The target was large ribosomal subunit protein uL15, from Boreoeutheria: MRHYHLKRNQSFYPTVNLDKLWTLVSEQTRVKAAKSKTGAAPIIDVVRLDYYKVLGKGKLPKQPVIVKAKFFSRRAEEKIKGVGGDCVLVASSYMEGS

The starting antibody Fv, numbered sequentially along each chain, was: VH: EVQLQESGTELVKPGASVKISCKASGYTFTLSSTHWVKQRPEQGLEWIGYILMDNGNTKYNEKFKVKATLTADQSSSTAYMQLNSLTSEDSAVYFCKRSTAFEYDEEYWGQGTTLTVSS VL: DIELTQSPSSLSASLGGKVTITCKASQDVGIDLGWYQHKPGKGPRLLIHYASELEPGIPSRFRGSGSGRDYSFSISNLEGGDIATYYCLQHFNGYTFGGGTKLEIK

Co-folded model of the target and the binder:
């Protein structure tokens, strides 16, 4: 049943919350990132798994991470920066409000 | 080294179904996406769809949404693609691809599965 | 659906030369465009992501550029190992390959 009309009312933009962020990478990659405390922070690009937005629900581990996405909520940005990470916007063809 | 092993070459009759597998080995990872791609010499590459290994969510190319069904077994790190109601148009090489969100990981590709649907 | 028009469909060039391939999208896909190399008997290989970003281990003689609807891909200092078919891929909404460009080297 889930027809075009109903999907239109949900969202055109797939989202991921902070509490799921580290589940988007392999366990081996996560462990390597945790051990590289003195190295560069790992980069997690949610667009590679067809996500668009990063929202602020949940907690991040105290582990610096650089996150790439098309959009960050204010709450998400604050929490990512709070663990020593950074937010990188990937350019979008859609223009948010002009 | 990570390797994707696809199931072997298939010769099938029209109207049958086939299920192609794509298993990751070398390192265990299940928190990724598996994409499927069809290759025919005259038509090049066509994206079929993907499945997220951790939750089973799928997205299909509209052209293939009736033809193909994607499933995953996270515990064995294996993705499956079932192709139904086979015709000669389904004769092709089918590749699986596994990707993660970690920027330094490269994409991993299977060796391809050749499907021949006899007329 | 988003269509990609890739040009040319085939081309020939000399060792050490340079080639350029174009890809035009039917609608604005921003930088959500990649470039793949496909050699017979192997799976495709991603060379460039986000229109211009080289993937790990890809030599800088491969270059991509463009945004919106018009994209270019070039290979400089051509080597015999570059004989392949090259495809653009959009990942803005769903995934779509271009028609491919078969590269021959004389």
């Amino acid at each position: 049943m889930r027809h075009y009309h109903l999907k239109r009312n949900q969202s055109f933009y797939p989202t991921v919350n902070l509490d799921k962020l580290w589940t988007l990478v392999s366990e081996q990659t996560r462990v390597k990132a945790a051990k590289s405390k003195t190295g560069a922070a790992p980069i997690i690009d949610v667009v590679r798994l067809d996500y668009y937005k990063v929202l602020g629900k949940g907690k991040l581990p105290k582990q610096p991470v650089i996150v790439k996405a098309k959009f960050f909520s204010r709450r998400a940005e604050e929490k990512i920066k709070g663990v020593g990470g950074d937010c990188v916007l990937v350019a979008s063809s859609y223009m948010e409000g002009s | 080294e990570v390797q994707l092993q696809e199931s072997g070459t298939e010769l099938v009759k029209p109207g049958a179904s086939v299920k192609i597998s794509c298993k990751a080995s070398g390192y265990t990872f299940t928190l990724s996406s598996t994409h499927w791609v069809k290759q025919r010499p005259e038509q090049g590459l066509e994206w079929i769809g993907y499945i997220l290994m951790d939750n089973g969510n799928t997205k299909y190319n509209e052209k293939f949404k009736v033809k193909a069904t994607l499933t995953a077994d996270q515990s064995s790190s294996t993705a499956y693609m079932q192709l139904n109601s086979l015709t000669s148009e389904d004769s092709a090489v089918y590749f699986c691809k596994r990707s993660t969100a970690f920027e330094y990981d490269e994409e991993y590709w299977g060796q391809g599965t050749t499907l021949t649907v006899s007329s | 659906d988003i269509e990609l028009t890739q040009s040319p469909s085939s081309l020939s060039a000399s060792l050490g030369g340079k080639v350029t391939i174009t890809c035009k999208a039917s609608q604005d896909v921003g930088i959500d465009l990649g470039w793949y190399q496909h050699k017979p008997g192997k799976g495709p290989r991603l060379l460039i992501h986000y229109a211009s970003e080289l993937e790990p281990g890809i030599p800088s003689r491969f270059r991509g550029s463009g945004s919106g609807r018009d994209y270019s891909f070039s290979i400089s200092n051509l080597e015999g190992g570059d004989i392949a078919t090259y495809y653009c891929l959009q990942h803005f909404n769903g995934y779509t390959f271009g028609g491919g460009t078969k590269l021959e080297i004389k």

Every structure here was modelled, and every statement about binding is a prediction from the modelled interface, not a measurement.

## Mutant 1

In silico, the affinity of the heavy F102→W, heavy Y104→L and light Y50→L mutant fell far below that of the starting design. Heavy F102 had rested against target V25, T29 and P42, while heavy Y104 only grazed target I43. Light Y50 had hydrogen-bonded to target D45 and covered V47 and V90. Leucine cannot make that bond, and tryptophan may have been too bulky, but the complex could not be modelled reliably enough to tell.

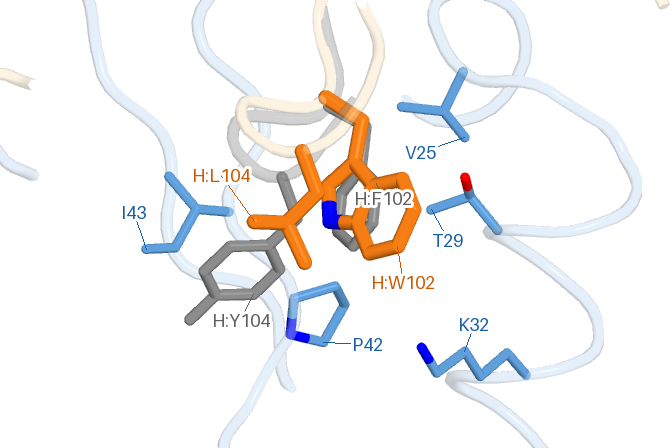
Heavy F102→W and Y104→L near target V25, T29, P42 and I43, with old side chains gray, new ones orange and target residues blue. In every panel, a dashed line is a polar contact in that particular model; the discussion ignores those that don't recur across predictions.

## Mutant 2

As a result of light G30→S and E55→T, predicted affinity decreased. The serine in CDR-L1 merely brushed target A91 to S93. In CDR-L2, the short, neutral threonine gave up the glutamate's salt bridge to target R48, and light H49 also left that arginine as the pose shifted. Losing hold of R48 seemed the likelier cost, and the starting sequence remained the working design.

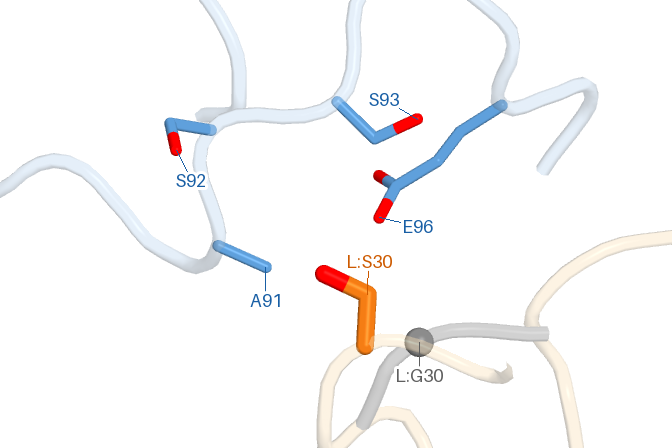
Light G30→S beside target A91, S92 and S93.

## Mutant 3

Carrying heavy L52→R and T100→S, the binder was predicted to bind more readily. The leucine in CDR-H2 had hardly reached the target. Arginine, long and rich in donors, hydrogen-bonded to the backbone of target L49 and D50 and to Y51. Heavy 100 stayed a marginal contact, so the arginine probably mattered more. The pose shifted, with heavy S33 bonding to target D50 in place of heavy Y50 and K59. This became the working design.

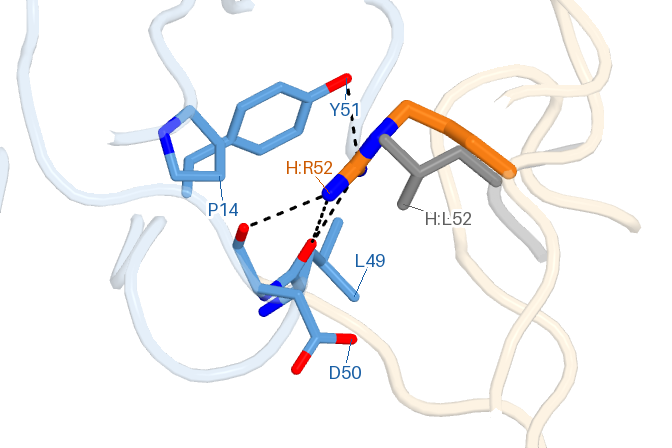
Heavy L52→R near target L49, D50 and Y51, with the old binder laid onto the new pose.

## Mutant 4

With heavy Y27→R, light D28→E and light Y50→I, modelled binding was far weaker than in the working design. Heavy Y27 had lain against target S26, and light D28 had only skimmed target S93. No trustworthy pose emerged, but as in mutant 1, an aliphatic side chain had replaced the tyrosine that bonded to target D45, making light 50 the common suspect.

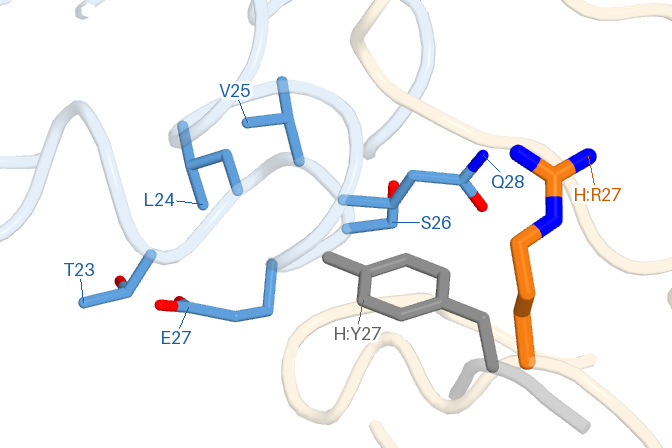
Heavy Y27→R near target T23 to Q28.

## Mutant 5

Given heavy Y27→T and light H49→W, the binder was expected to bind no differently. Threonine lost the tyrosine's contact with target S26, suggesting that this CDR-H1 contact was dispensable. At the light framework position, tryptophan lay against target R48 as histidine had, a flat ring being a natural partner for arginine. Neither mutation was kept.

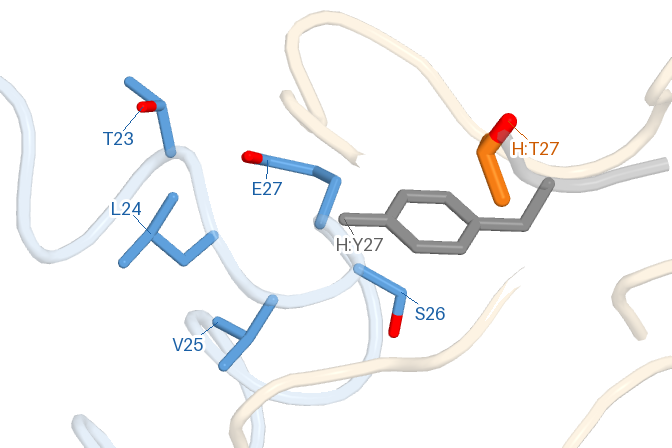
Heavy Y27→T near target T23 to E27.

## Mutant 6

The computed affinity of the heavy F29→Y, L31→M, D54→E and S99→G mutant improved over the working design. In CDR-H1, heavy F29 had touched only target L24, whereas tyrosine spread along T23 to S26. Flexible heavy M31 traded target Y51 for T23, including a main-chain hydrogen bond. The longer heavy E54 reached target Y51 with a hydrogen bond that aspartate had not made, while heavy 99 remained peripheral. Heavy Y50 and K59 also regained target D50. The credit could not be divided, and all four mutations were carried forward.

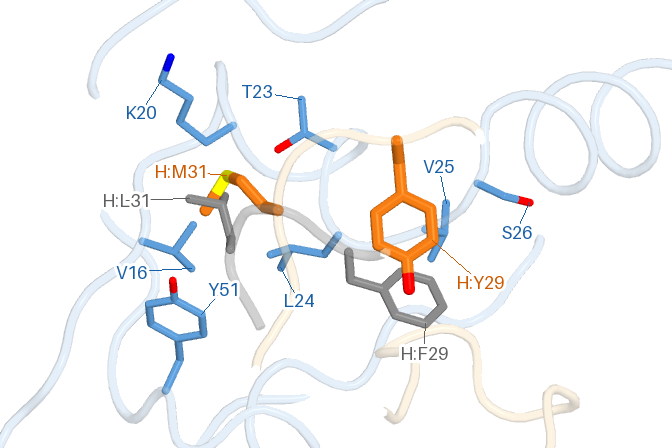
Heavy L31→M and F29→Y near target K20, T23 to S26 and Y51.

## Mutant 7

After heavy Y29→I, Y50→G and R52→K, predicted affinity held. Isoleucine kept only target L24 and V25, and glycine lost the tyrosine's bond to target D50, which heavy S33 took up. Lysine preserved the backbone bonds to target L49 and D50, lost the bond to Y51, and added contact with F12 and P14. The new contacts may have offset the losses. The working design was unchanged.

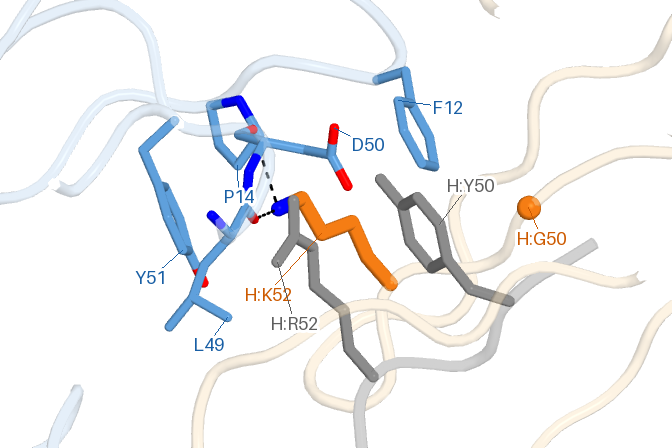
Heavy R52→K and Y50→G near target F12, P14, L49, D50 and Y51.

## Mutant 8

Bearing heavy Y104→F and light H49→D, the binder engaged the target less readily in the model. Heavy 104 lost only a glancing contact with target I43. Aspartate might have paired with target R48, but it made no lasting contact, and light Y50 slipped off target V47. Together with the tolerated tryptophan, this suggested that light 49 needed a ring more than a complementary charge.

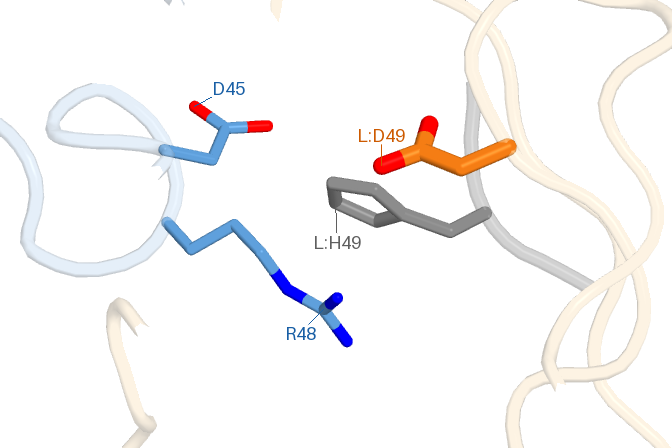
Light H49→D near target D45 and R48.

## Mutant 9

For heavy Y29→F and E54→R with light Y50→F and F92→L, binding was predicted to be far weaker. Both heavy positions lost their contacts and the pose shifted, although light L92 in CDR-L3 still met target Y94. Light F50 covered target V47 and V90 but, lacking the hydroxyl, could not bond to D45. This hinted that the ring alone was insufficient, though the heavy-chain losses could also have explained the drop.

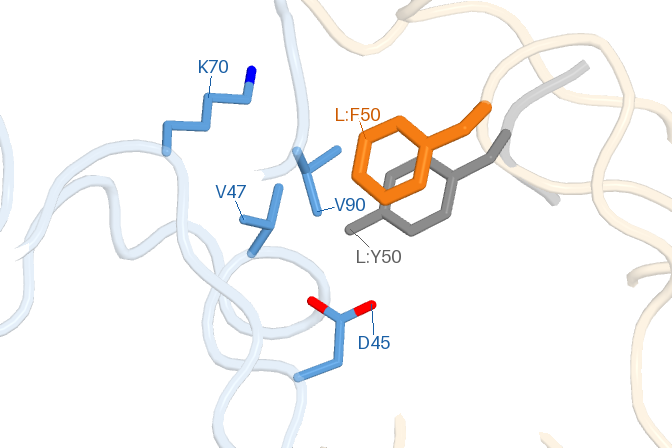
Light Y50→F near target D45, V47, K70 and V90.

## Mutant 10

With heavy E54→K and E103→D, the binder was expected to bind far worse. Lysine lost the bond to target Y51, as arginine had. In CDR-H3, heavy E103 had made a main-chain bond to target I43 and a salt bridge to K68. The shorter aspartate paired with target R48 instead, and the antibody adopted a different pose. A new salt bridge apparently did not compensate for the lost arrangement.

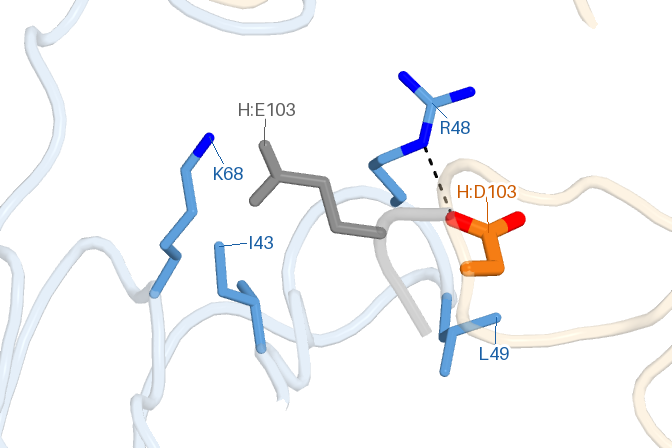
Heavy E103→D near target I43, R48, L49 and K68.

## Mutant 11

In silico, the heavy M31→L, R52→F and A101→P mutant was on par with the working design. Leucine exchanged target T23 for Y51. Phenylalanine gave up the arginine's hydrogen bonds but lay against target P14, D50 and Y51, so aromatic contact could perhaps substitute. In CDR-H3, proline lost the alanine's contact with target L24 but kept L49 and the main-chain bond to D45. None was adopted.

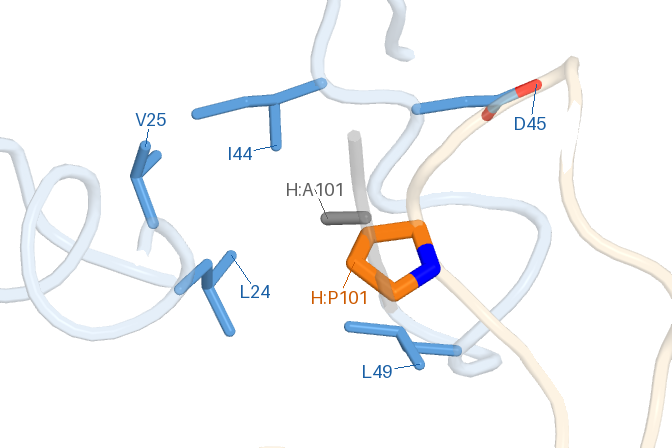
Heavy A101→P near target L24, D45 and L49.

## Mutant 12

As a result of heavy F102→V and light Y50→V, computed affinity dropped steeply. Heavy V102 still met target V25 and T29 but fell short of P42. Light V50 lost target D45 and V47 and scarcely reached V90. Small branched side chains seemed unable to span either surface, though the two effects were not separable.

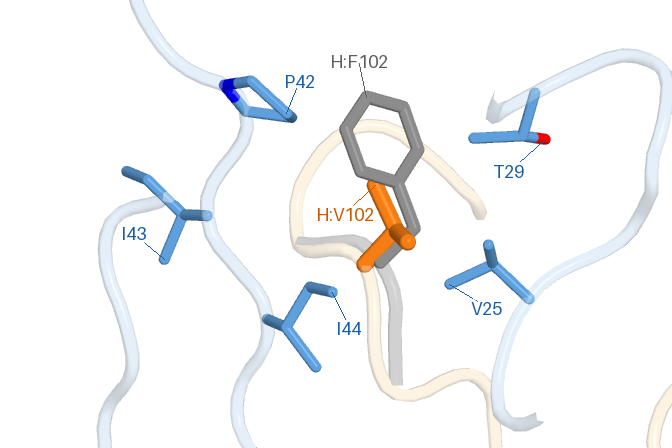
Heavy F102→V near target V25, T29 and P42.

## Mutant 13

Carrying heavy A101→K and light Y95→N, the binder was predicted to bind less readily. Alanine had nestled between target L24 and L49, its main chain bonded to D45. Lysine lost that seat, probably being too long and charged for a hydrophobic spot that had accepted proline. In CDR-L3, asparagine also lost the tyrosine's contact with target D50.

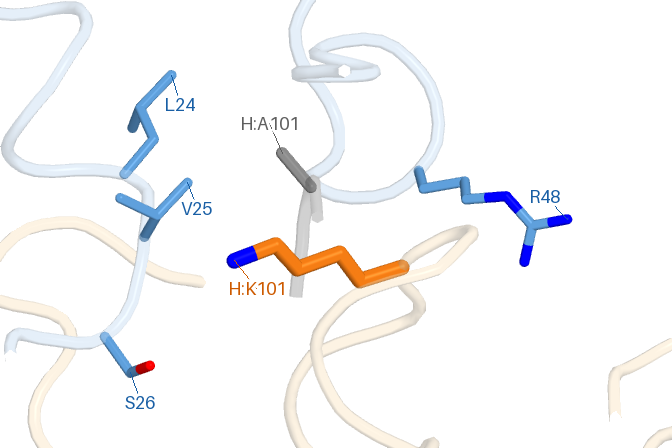
Heavy A101→K near target L24, V25, S26 and R48, with the old binder laid onto the new pose.

## Mutant 14

For heavy Y29→F, M31→L, R52→L and S100→D, modelled binding was far weaker than in the working design. The first three restored starting residues. Heavy F29 came off the target, heavy L31 kept only target T23, and heavy L52 touched target P14 and Y51 without hydrogen bonds. Since leucine at heavy 31 had been tolerated in mutant 11, the other changes looked more suspect, including the charge that heavy D100 brought near hydrophobic target L24 and L49.

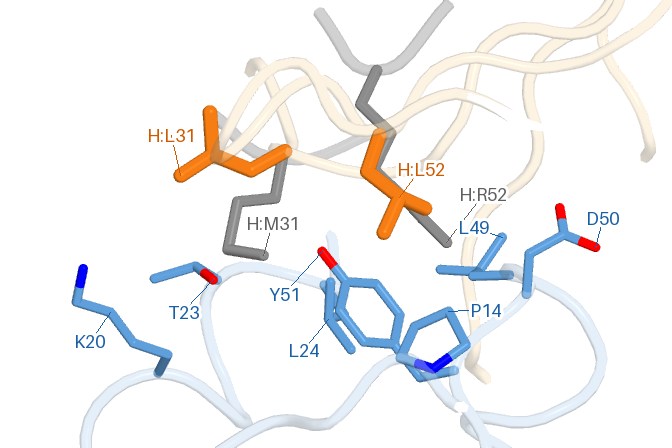
Heavy R52→L and M31→L near target P14, T23, L24 and Y51.

## Mutant 15

Given heavy Y29→P, heavy F102→Y and light Y50→H, the binder was expected to bind worse. Proline retained only target L24 and V25, while heavy Y102 matched the phenylalanine's contacts. Histidine kept the bond to target D45 and the contact with V90 but missed V47, and light H49 left target R48. The decline was milder than with other light 50 replacements, consistent with that hydrogen bond mattering.

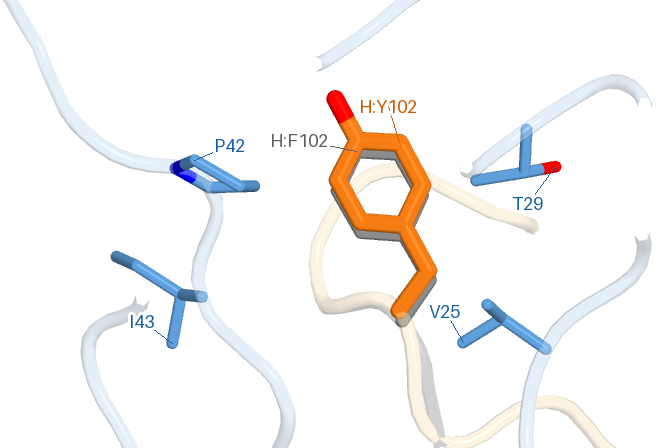
Heavy F102→Y near target V25, T29, P42 and I43.

## Mutant 16

The predicted affinity of the heavy S33→T, F102→Y and E103→R mutant improved over the working design. Heavy 33 made no stable contact before or after, and heavy Y102 again covered target V25, T29 and P42. Arginine gave up target I43 and K68 and sat near the like-charged target R48, so its own contacts did not explain the gain. Nearby, heavy D105 formed new hydrogen bonds to target S26, perhaps reflecting a resettled CDR-H3. All three mutations were kept.

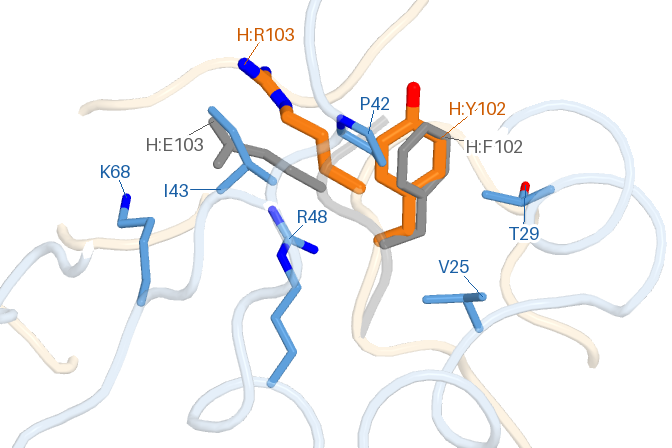
Heavy F102→Y and E103→R near target V25, T29, P42, I43, R48 and K68.

## What the predictions favored

Mutant 16 was the best design overall, predicted to bind far better than the start through a confidently modelled interface. It combined the heavy-chain mutations of mutants 3, 6 and 16 with the original light chain: VH: EVQLQESGTELVKPGASVKISCKASGYTYTMSTTHWVKQRPEQGLEWIGYIRMENGNTKYNEKFKVKATLTADQSSSTAYMQLNSLTSEDSAVYFCKRGSAYRYDEEYWGQGTTLTVSS VL: DIELTQSPSSLSASLGGKVTITCKASQDVGIDLGWYQHKPGKGPRLLIHYASELEPGIPSRFRGSGSGRDYSFSISNLEGGDIATYYCLQHFNGYTFGGGTKLEIK

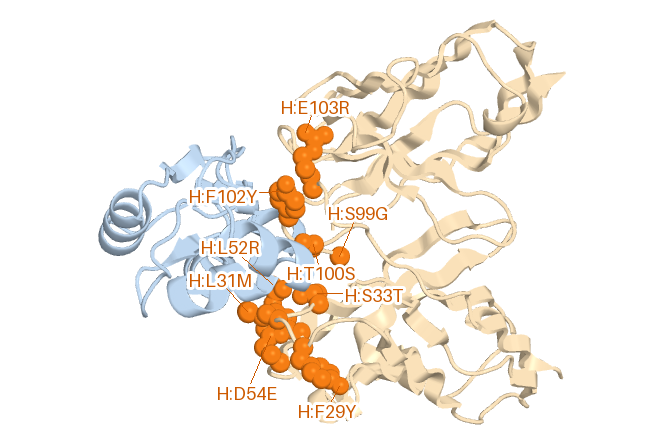
The final complex, with the target pale blue, the binder pale orange and side chains differing from the start as orange spheres.

Because mutations always came in groups, the preferences at single positions remain inferences. The most consistent was for tyrosine at light 50, its hydroxyl bonded to target D45 and its ring over V47 and V90. Every mutant that replaced it was predicted to bind worse. Beside it, the models favored a ring at light 49 and glutamate at light 55 to hold target R48. Light D32 paired with target K70 in both the starting and final designs.

In CDR-H3, the predictions favored a compact, nonpolar heavy 101 by target L24 and L49 with its main chain bonded to D45, phenylalanine or tyrosine at heavy 102 across target V25, T29 and P42, and heavy D105 bonding to target S26 and T29. The target's L49 to Y51 stretch suited a long donor such as arginine at heavy 52, though lysine and phenylalanine were tolerated. Heavy Y29 and M31, near target L24, arrived with a predicted gain but proved replaceable, as did the heavy-chain partners of target D50.

The changes to avoid, by these predictions, were aliphatic residues at light 50, aspartate at light 49, charges at heavy 100 or 101, basic residues at heavy 54, and valine or tryptophan at heavy 102. Charge matching alone was a poor guide at heavy 103, where aspartate accompanied a large predicted loss and arginine a gain.